The target was a DUF551 domain-containing protein from Pseudomonas.

Target sequence: MSDWIKCSERLPPIRQHVLAYRLGRKTNDGPFFAMTCGNEHRPWRYIDGDRCDITPTHWQPLPSPPTE

Starting antibody Fv, with heavy and light chains each numbered sequentially: VH: EVQLVESGGGLVKPGGSLRLSCAASGFTVSSSNMHWVRQTPEKRLEWVATITSGGGTTYFPDSVKGRFTISRDNAKNSLYLQMNSLRAEDTAVYYCARQVVRFIGSKQIILKVWGQGTTVTVSS VL: DIVMTQTPLSLSVTPGQPASISCKSSQRLVDSQGYNVLNWYLQKPGQSPQLLIYYGSRRVSGVPDRFSGSGSGTDFTLKISRVEAEDVGVYYCMQGLQYPVTFGGGTKVEIK

Folding the sequences together gives this model.
């Protein structure tokens, strides 16, 4: 079982593709694929390279590829 | 930065053929669903073709189905629109456009990146 | 096919004043996840269309916050809280829920 990690606690390694989610008070967004870059003010990008217009609150690693 | 540049427009007689090209940079053309959208002289926008990422499934509206073909060339990172049996109503500025994906499980079509367009005029 | 109807066909707006554009669809534009699958584009003079808003209300990164989208189901609105000179052009709504992809007829916004 994968656990969601709060972005306020730690961010994923730079350029690692992850599942991201925004848990809001009234609405939620996601899940979506995303990664971080070195820009501390707006660090999130979609995996196509665009800066995220949605700031995730949580993320989790993608599962390892299957073996066999 | 992601860019799309169309070319190949021109003047053609009714019944003729024309091949449009769209050169992509900043991404691999096969990794995204790609679209052609045309703008008529009356400034109406009309979607005319889609090719999906990976497997290359294609979609067309009835107005061009059977006359237009969409393809890509991964070596040239380019998208093509082959237009046959052209009619006066095909006169338009033709744009290529890249679909982006936002939420997982959504099949929504979001056309974020557009080229500058190439003009096709079908006239006697 | 899903028909997209925009009103008005044109607006002439005093600089600094608000503008409002309506888009109505012939069918509900809600996907299986509950998102409104409606996009707004601006085509400035001499340019290609640019995406402003997707999912009915989400601004693309870099789009000024004076642009806001609202509505749901079949009725959608784009508002510009304070029109500026660079906002001149033709605005289009588009449904991306199903093929064929369809656009509204456009709303021309001018400064008077």

Every structure and ranking here reflects how a predictive model saw the interface, and none was measured at the bench.

The first candidate combined p.Val100Asn and p.Phe103His in heavy CDR3. In the starting design, which served as the reference, Val100 grazed target Asp48 and Asp50, while Phe103 lay against target Asp29, Gly30, Phe32 and Ile54. The candidate ranked worse and was dropped. It could not be placed reliably on the target. Both edits made hydrophobic side chains more polar, which may have weakened the loop's packing.

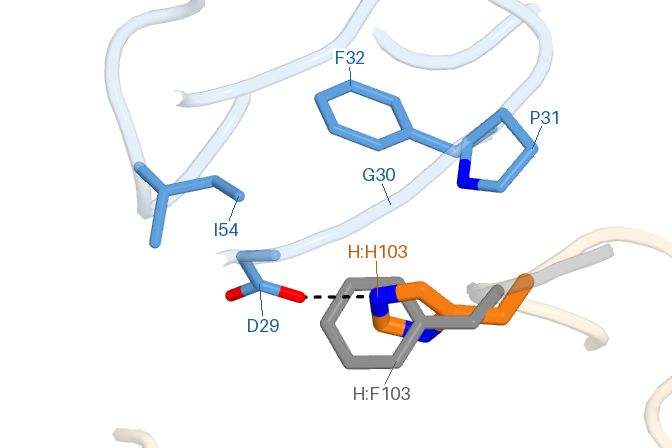
Heavy p.Phe103His, with the old side chain gray, the new one orange, and target Asp29, Gly30, Pro31, Phe32 and Ile54 blue. The close-ups each come from a single predicted structure, whose polar contacts are dashed; only those that persist from model to model count as bonds in the text.

Next came heavy p.Ile104Val with light p.Gln33Asn. Ile104 made a backbone-to-backbone hydrogen bond with target Pro31 and rested on Pro31, Phe32 and Phe33; Gln33 had no stable contact. The ranking hardly moved, so the reference stood. Val104 kept the same contacts and Asn33 remained uninvolved, suggesting that this hydrophobic patch accepted either β-branched residue.

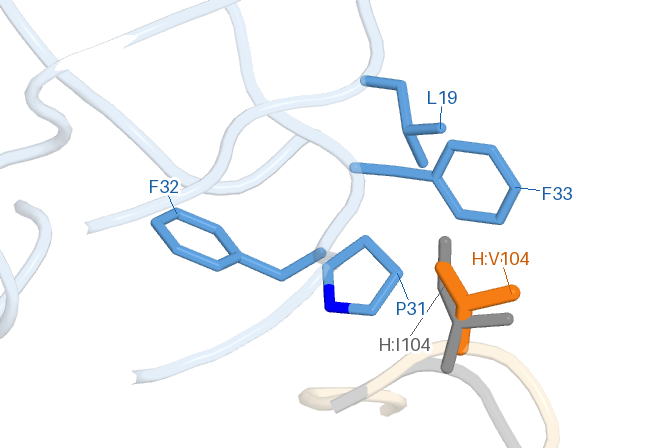
Heavy p.Ile104Val beside target Leu19, Pro31, Phe32 and Phe33.

Heavy p.Arg102His was paired with light p.Ser61Asp. Arg102 leaned on target Tyr46 and formed salt bridges with Asp48 and Asp50, while Ser61 hydrogen-bonded to target Arg42 and touched Asp53. This pair ranked worse and was not kept. No dependable pose emerged, but removing a positive charge and adding a negative one probably suited this acidic surface poorly.

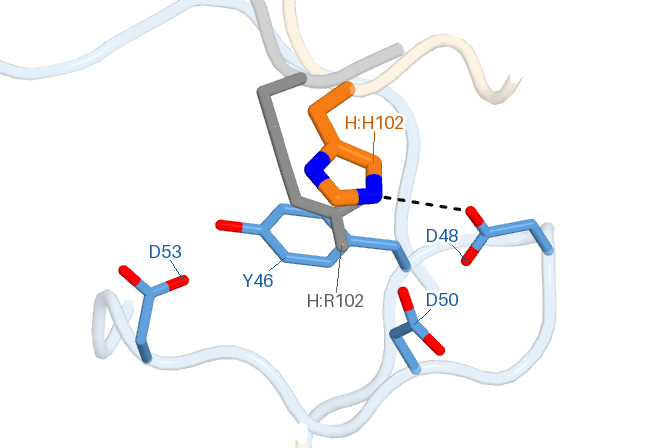
Heavy p.Arg102His near target Tyr46, Asp48, Asp50 and Asp53.

The fourth candidate exchanged basic residues through heavy p.Lys112Arg and light p.Arg58Lys. Lys112 lay against target Asp50 in a salt bridge, and Arg58 paired with target Asp29 close to the like charge of Arg22. It ranked better and became the reference. Both salt bridges survived, although Arg112 no longer packed against Asp50 and Lys58 was still near Arg22. Light Ser61 gained a contact with target Arg51. The new side chains may have presented their charges at a more suitable geometry, but their contributions could not be separated.

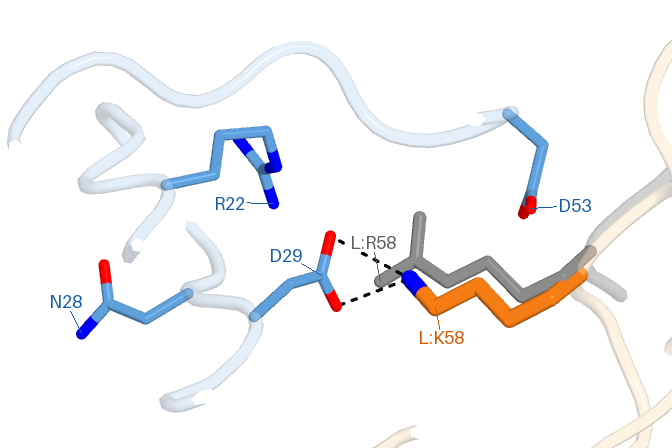
Light p.Arg58Lys among target Arg22, Asn28, Asp29 and Asp53.

Heavy p.Phe103Ser and p.Ile104Leu then changed the neighbors that together covered target Asp29 through Phe33 and Ile54. The result ranked far worse and was discarded. With no trustworthy pose, the reason could only be inferred: serine offered little nonpolar surface, and leucine, branching farther from the backbone, may have fitted the Pro31 patch differently.

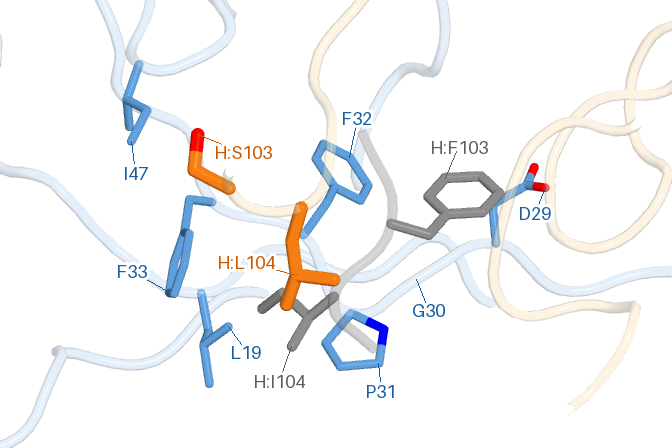
Heavy p.Phe103Ser and p.Ile104Leu with target Leu19, Asp29 through Phe33, and Ile47.

The same heavy positions next received p.Phe103Ile and p.Ile104Val. In the reference, Phe103 still reached target Asp29, Gly30, Phe32 and Ile54, and Ile104 covered target Pro31 through Phe33. This candidate ranked better, and both edits were carried forward. Val104 preserved the backbone bond and packing, whereas Ile103 touched only Gly30. Light Tyr35, meanwhile, gained a hydrogen bond to target Asp29. A smaller hydrophobic pair may have let that target loop settle against the light chain.

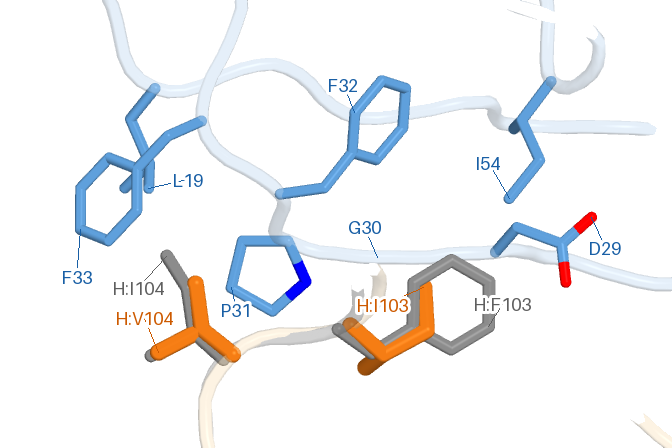
Heavy p.Phe103Ile and p.Ile104Val with target Leu19, Asp29 through Phe33, and Ile54.

The seventh candidate carried heavy p.Ile103Phe and p.Leu111Ile. Ile103 sat on target Gly30, and Leu111 made no persistent contact. It ranked far worse, leaving the reference unchanged. Phe103 recovered its broader footprint and Ile111 stayed off the target, but light Tyr35 lost its bond to target Asp29. The ring may have obstructed that bond, though an indirect effect of Ile111 could not be excluded.

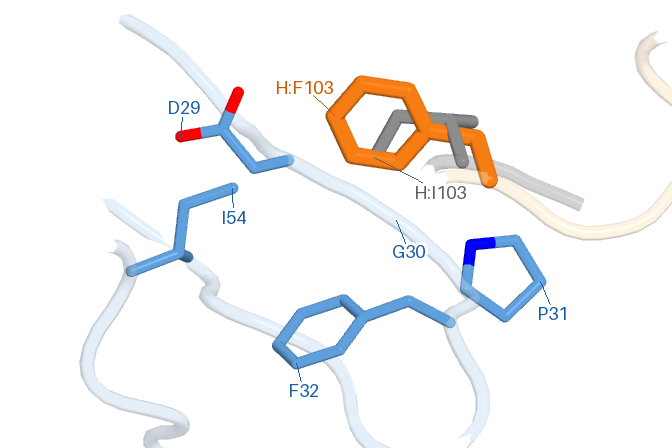
Heavy p.Ile103Phe beside target Asp29, Gly30, Pro31, Phe32 and Ile54.

Heavy p.Arg98Leu was tried with light p.Tyr54Trp. Arg98 only brushed target Asp48. Tyr54, a framework residue, hydrogen-bonded to target Tyr46 and Asp53 and also lay against Asp53. The pair ranked far worse and was set aside. Its placement was uncertain, but plausible costs were the loss of a positive charge near the target's aspartates and of a hydroxyl able to both donate and accept hydrogen bonds.

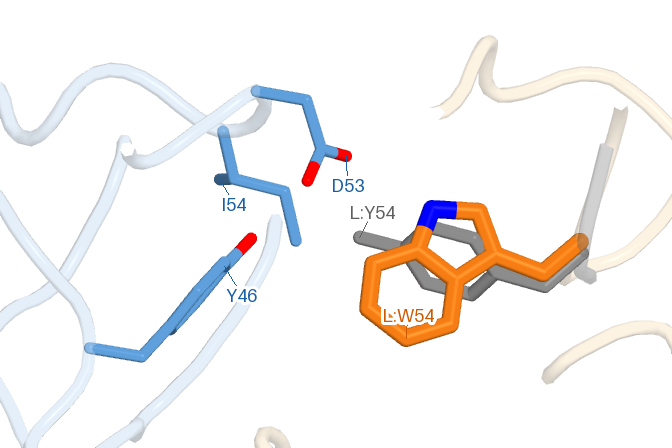
Light p.Tyr54Trp laid onto the reference pose, with target Tyr46, Asp53 and Ile54.

Light p.Tyr35Thr and p.Lys58His both involved partners of target Asp29. Tyr35 hydrogen-bonded to it and to the backbone of target Gly30, while Lys58 formed a salt bridge with it and touched target Ile54. Ranking far worse, this candidate was rejected. It yielded no convincing pose. Threonine was probably too short to replace tyrosine, and a mostly neutral histidine would make a poor partner for a carboxylate.

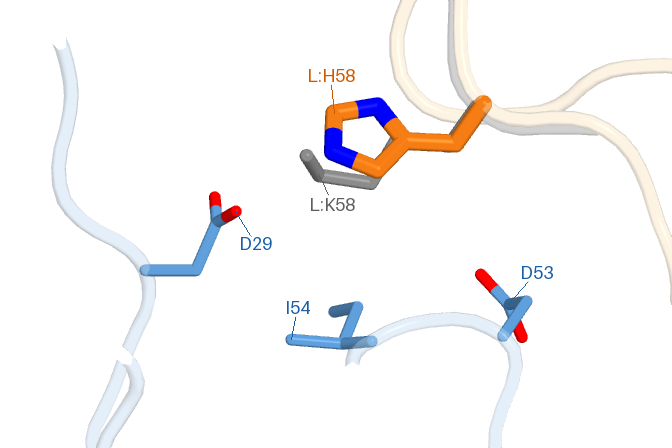
Light p.Lys58His laid onto the reference pose, with target Asp29, Asp53 and Ile54.

The tenth candidate introduced heavy p.Val101Lys and p.Val104Ile. Val101 made glancing contact with target Asp48, and Val104 held target Pro31, Phe32 and Phe33. It ranked better and took over as the reference. Lys101 still only skimmed Asp48, and Ile104 kept the same packing and backbone bond, while light Ser61 gained a backbone hydrogen bond with target Asp53. Extra positive charge near an acidic patch, or slightly fuller packing, could have helped; the contacts at the edited sites did not settle it.

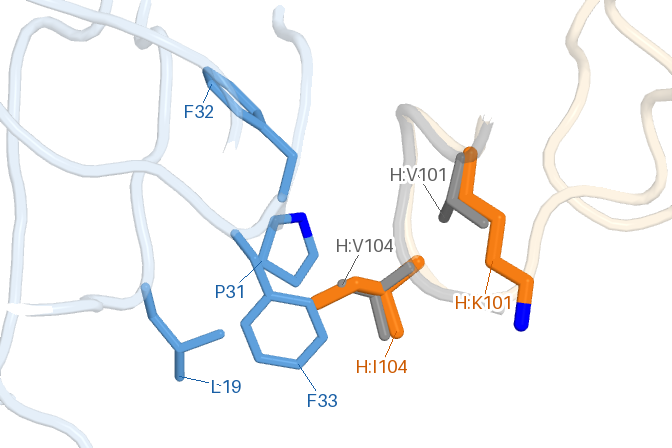
Heavy p.Val101Lys and p.Val104Ile, shown with target Leu19, Pro31, Phe32 and Phe33.

Heavy p.Arg102Glu and p.Ile104Val followed. Arg102 bridged target Asp48 and Asp50 alongside Tyr46, and Ile104 occupied the target's Pro31 patch. This candidate ranked far worse, and the reference was retained. No reliable pose was available. Since valine had been tolerated at heavy 104, the likelier cause was repulsion between the new glutamate and the target's aspartates.

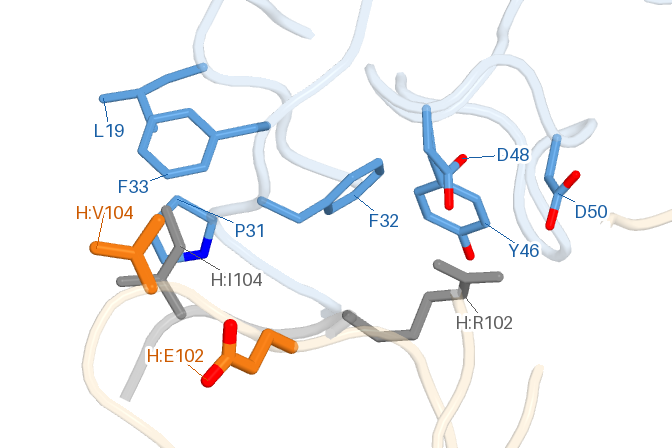
Heavy p.Arg102Glu and p.Ile104Val with target Pro31 through Phe33, Tyr46, Asp48 and Asp50.

Another candidate joined heavy p.Ile103Leu to light p.Tyr54Trp. Ile103 by now touched target Asp29 as well as Gly30, and Tyr54 bonded to target Tyr46 and Asp53. It ranked worse and was not adopted. Leu103 contacted Asp29 and Phe32, while Trp54 kept its hold on Asp53 and reached target Ile54 but lacked the Tyr46 bond. Light Tyr35 and Ser61 lost their respective hydrogen bonds with Asp29 and Asp53. These losses seemingly outweighed any relief from light Lys58 no longer lying near target Arg22.

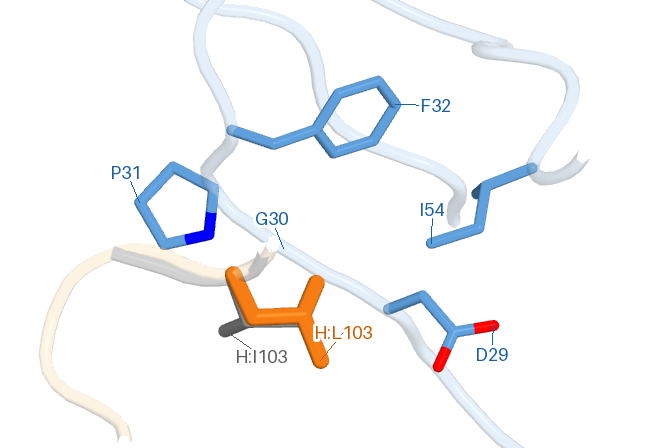
Heavy p.Ile103Leu beside target Asp29, Gly30, Pro31, Phe32 and Ile54.

Heavy p.Ile104Phe came with light p.Tyr35Gln. Ile104 nestled against target Pro31, Phe32 and Phe33, and Tyr35 bonded to target Asp29 and Gly30. The combination ranked far worse and went no further. Its binding mode was unresolved. A phenyl ring may have crowded a patch that suited valine and isoleucine, and flexible glutamine may have missed the bonds made by tyrosine's rigidly held hydroxyl.

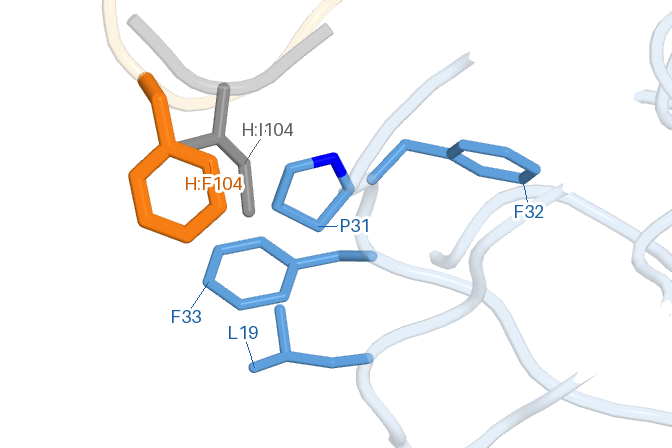
Heavy p.Ile104Phe beside target Leu19, Pro31, Phe32 and Phe33.

The fourteenth candidate bore heavy p.Val100Asn and light p.Tyr54Arg. Val100 lay at the fringe of target Asp48, and Tyr54 linked target Tyr46 and Asp53. The reference held, as this pair ranked far worse. Without a credible pose, neither edit could be singled out. Asparagine may have disturbed the heavy loop, or arginine may have failed to replace the aromatic ring; adding positive charge was evidently not enough.

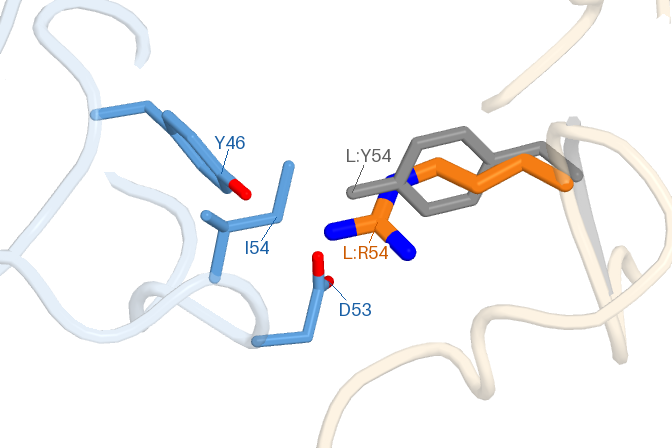
Light p.Tyr54Arg laid onto the reference pose, with target Tyr46, Asp53 and Ile54.

Heavy p.Ile103Phe was then combined with heavy p.Arg112Lys. Ile103 rested on target Asp29 and Gly30, and Arg112 paired with target Asp50. This candidate ranked far worse and was left behind. Phe103 again extended to target Phe32 and Ile54, and Lys112 packed against Asp50 with the salt bridge intact. Light Ser61 traded its backbone bond with target Asp53 for simple contact, and light Tyr35 again lost its bond to Asp29. That recurrence suggested a conflict between the heavy ring and the Tyr35 bond, although p.Ile103Phe was never tested alone.

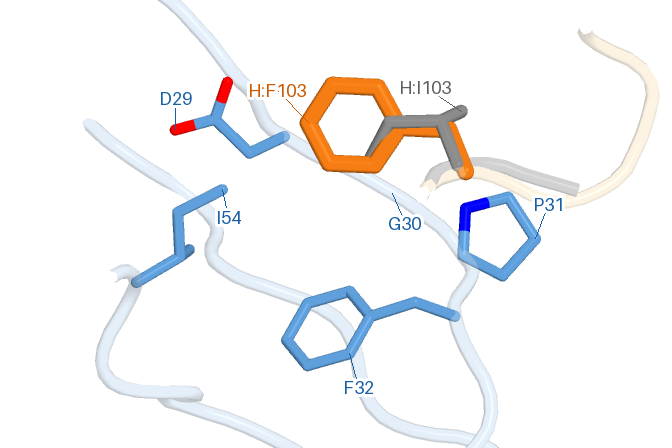
Heavy p.Ile103Phe with target Asp29, Gly30, Pro31, Phe32 and Ile54.

The best design overall was the tenth candidate, which ranked far better than the start and had a confidently predicted interface. It differed from the start by heavy p.Val101Lys, p.Phe103Ile and p.Lys112Arg, and light p.Arg58Lys.

Final sequence: VH: EVQLVESGGGLVKPGGSLRLSCAASGFTVSSSNMHWVRQTPEKRLEWVATITSGGGTTYFPDSVKGRFTISRDNAKNSLYLQMNSLRAEDTAVYYCARQVKRIIGSKQIILRVWGQGTTVTVSS VL: DIVMTQTPLSLSVTPGQPASISCKSSQRLVDSQGYNVLNWYLQKPGQSPQLLIYYGSKRVSGVPDRFSGSGSGTDFTLKISRVEAEDVGVYYCMQGLQYPVTFGGGTKVEIK

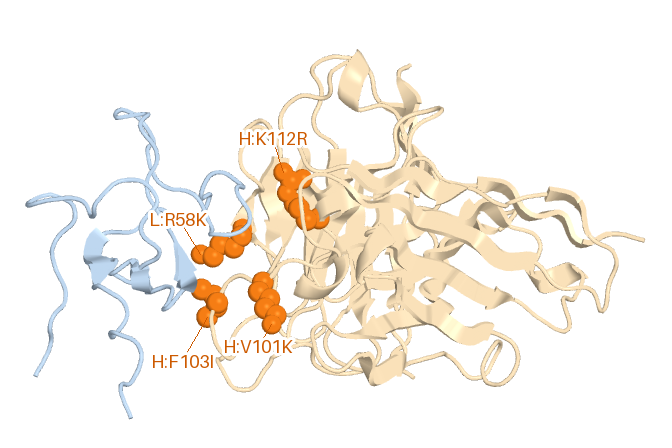
The whole final complex, with the target pale blue, the binder pale orange, and side chains that differ from the start as orange spheres.

Against this target, the predictions favored positive charges facing the aspartates: heavy Arg102 at target Asp48 and Asp50, heavy Arg112 at Asp50, and light Lys58 at Asp29, with heavy Lys101 at the periphery. Along target Asp29 through Phe33 they preferred compact, β-branched hydrophobic residues, namely isoleucine at heavy 103 and isoleucine or valine at heavy 104, whose backbone bonded to Pro31. They also favored a set of light-chain hydrogen bonds, from Tyr35 to target Asp29 and Gly30, from Tyr54 to target Tyr46 and Asp53, and between Ser61 and target Asp53.

Because edits came in pairs, the warnings were less certain for any single position. The predictions disfavored candidates that removed or reversed the charge at heavy 102, put aromatic, polar or leucine side chains into the heavy 103–104 pair, placed asparagine at heavy 100, or replaced either light tyrosine. Broader hydrophobic contact was not rewarded when it came with the loss of those hydrogen bonds.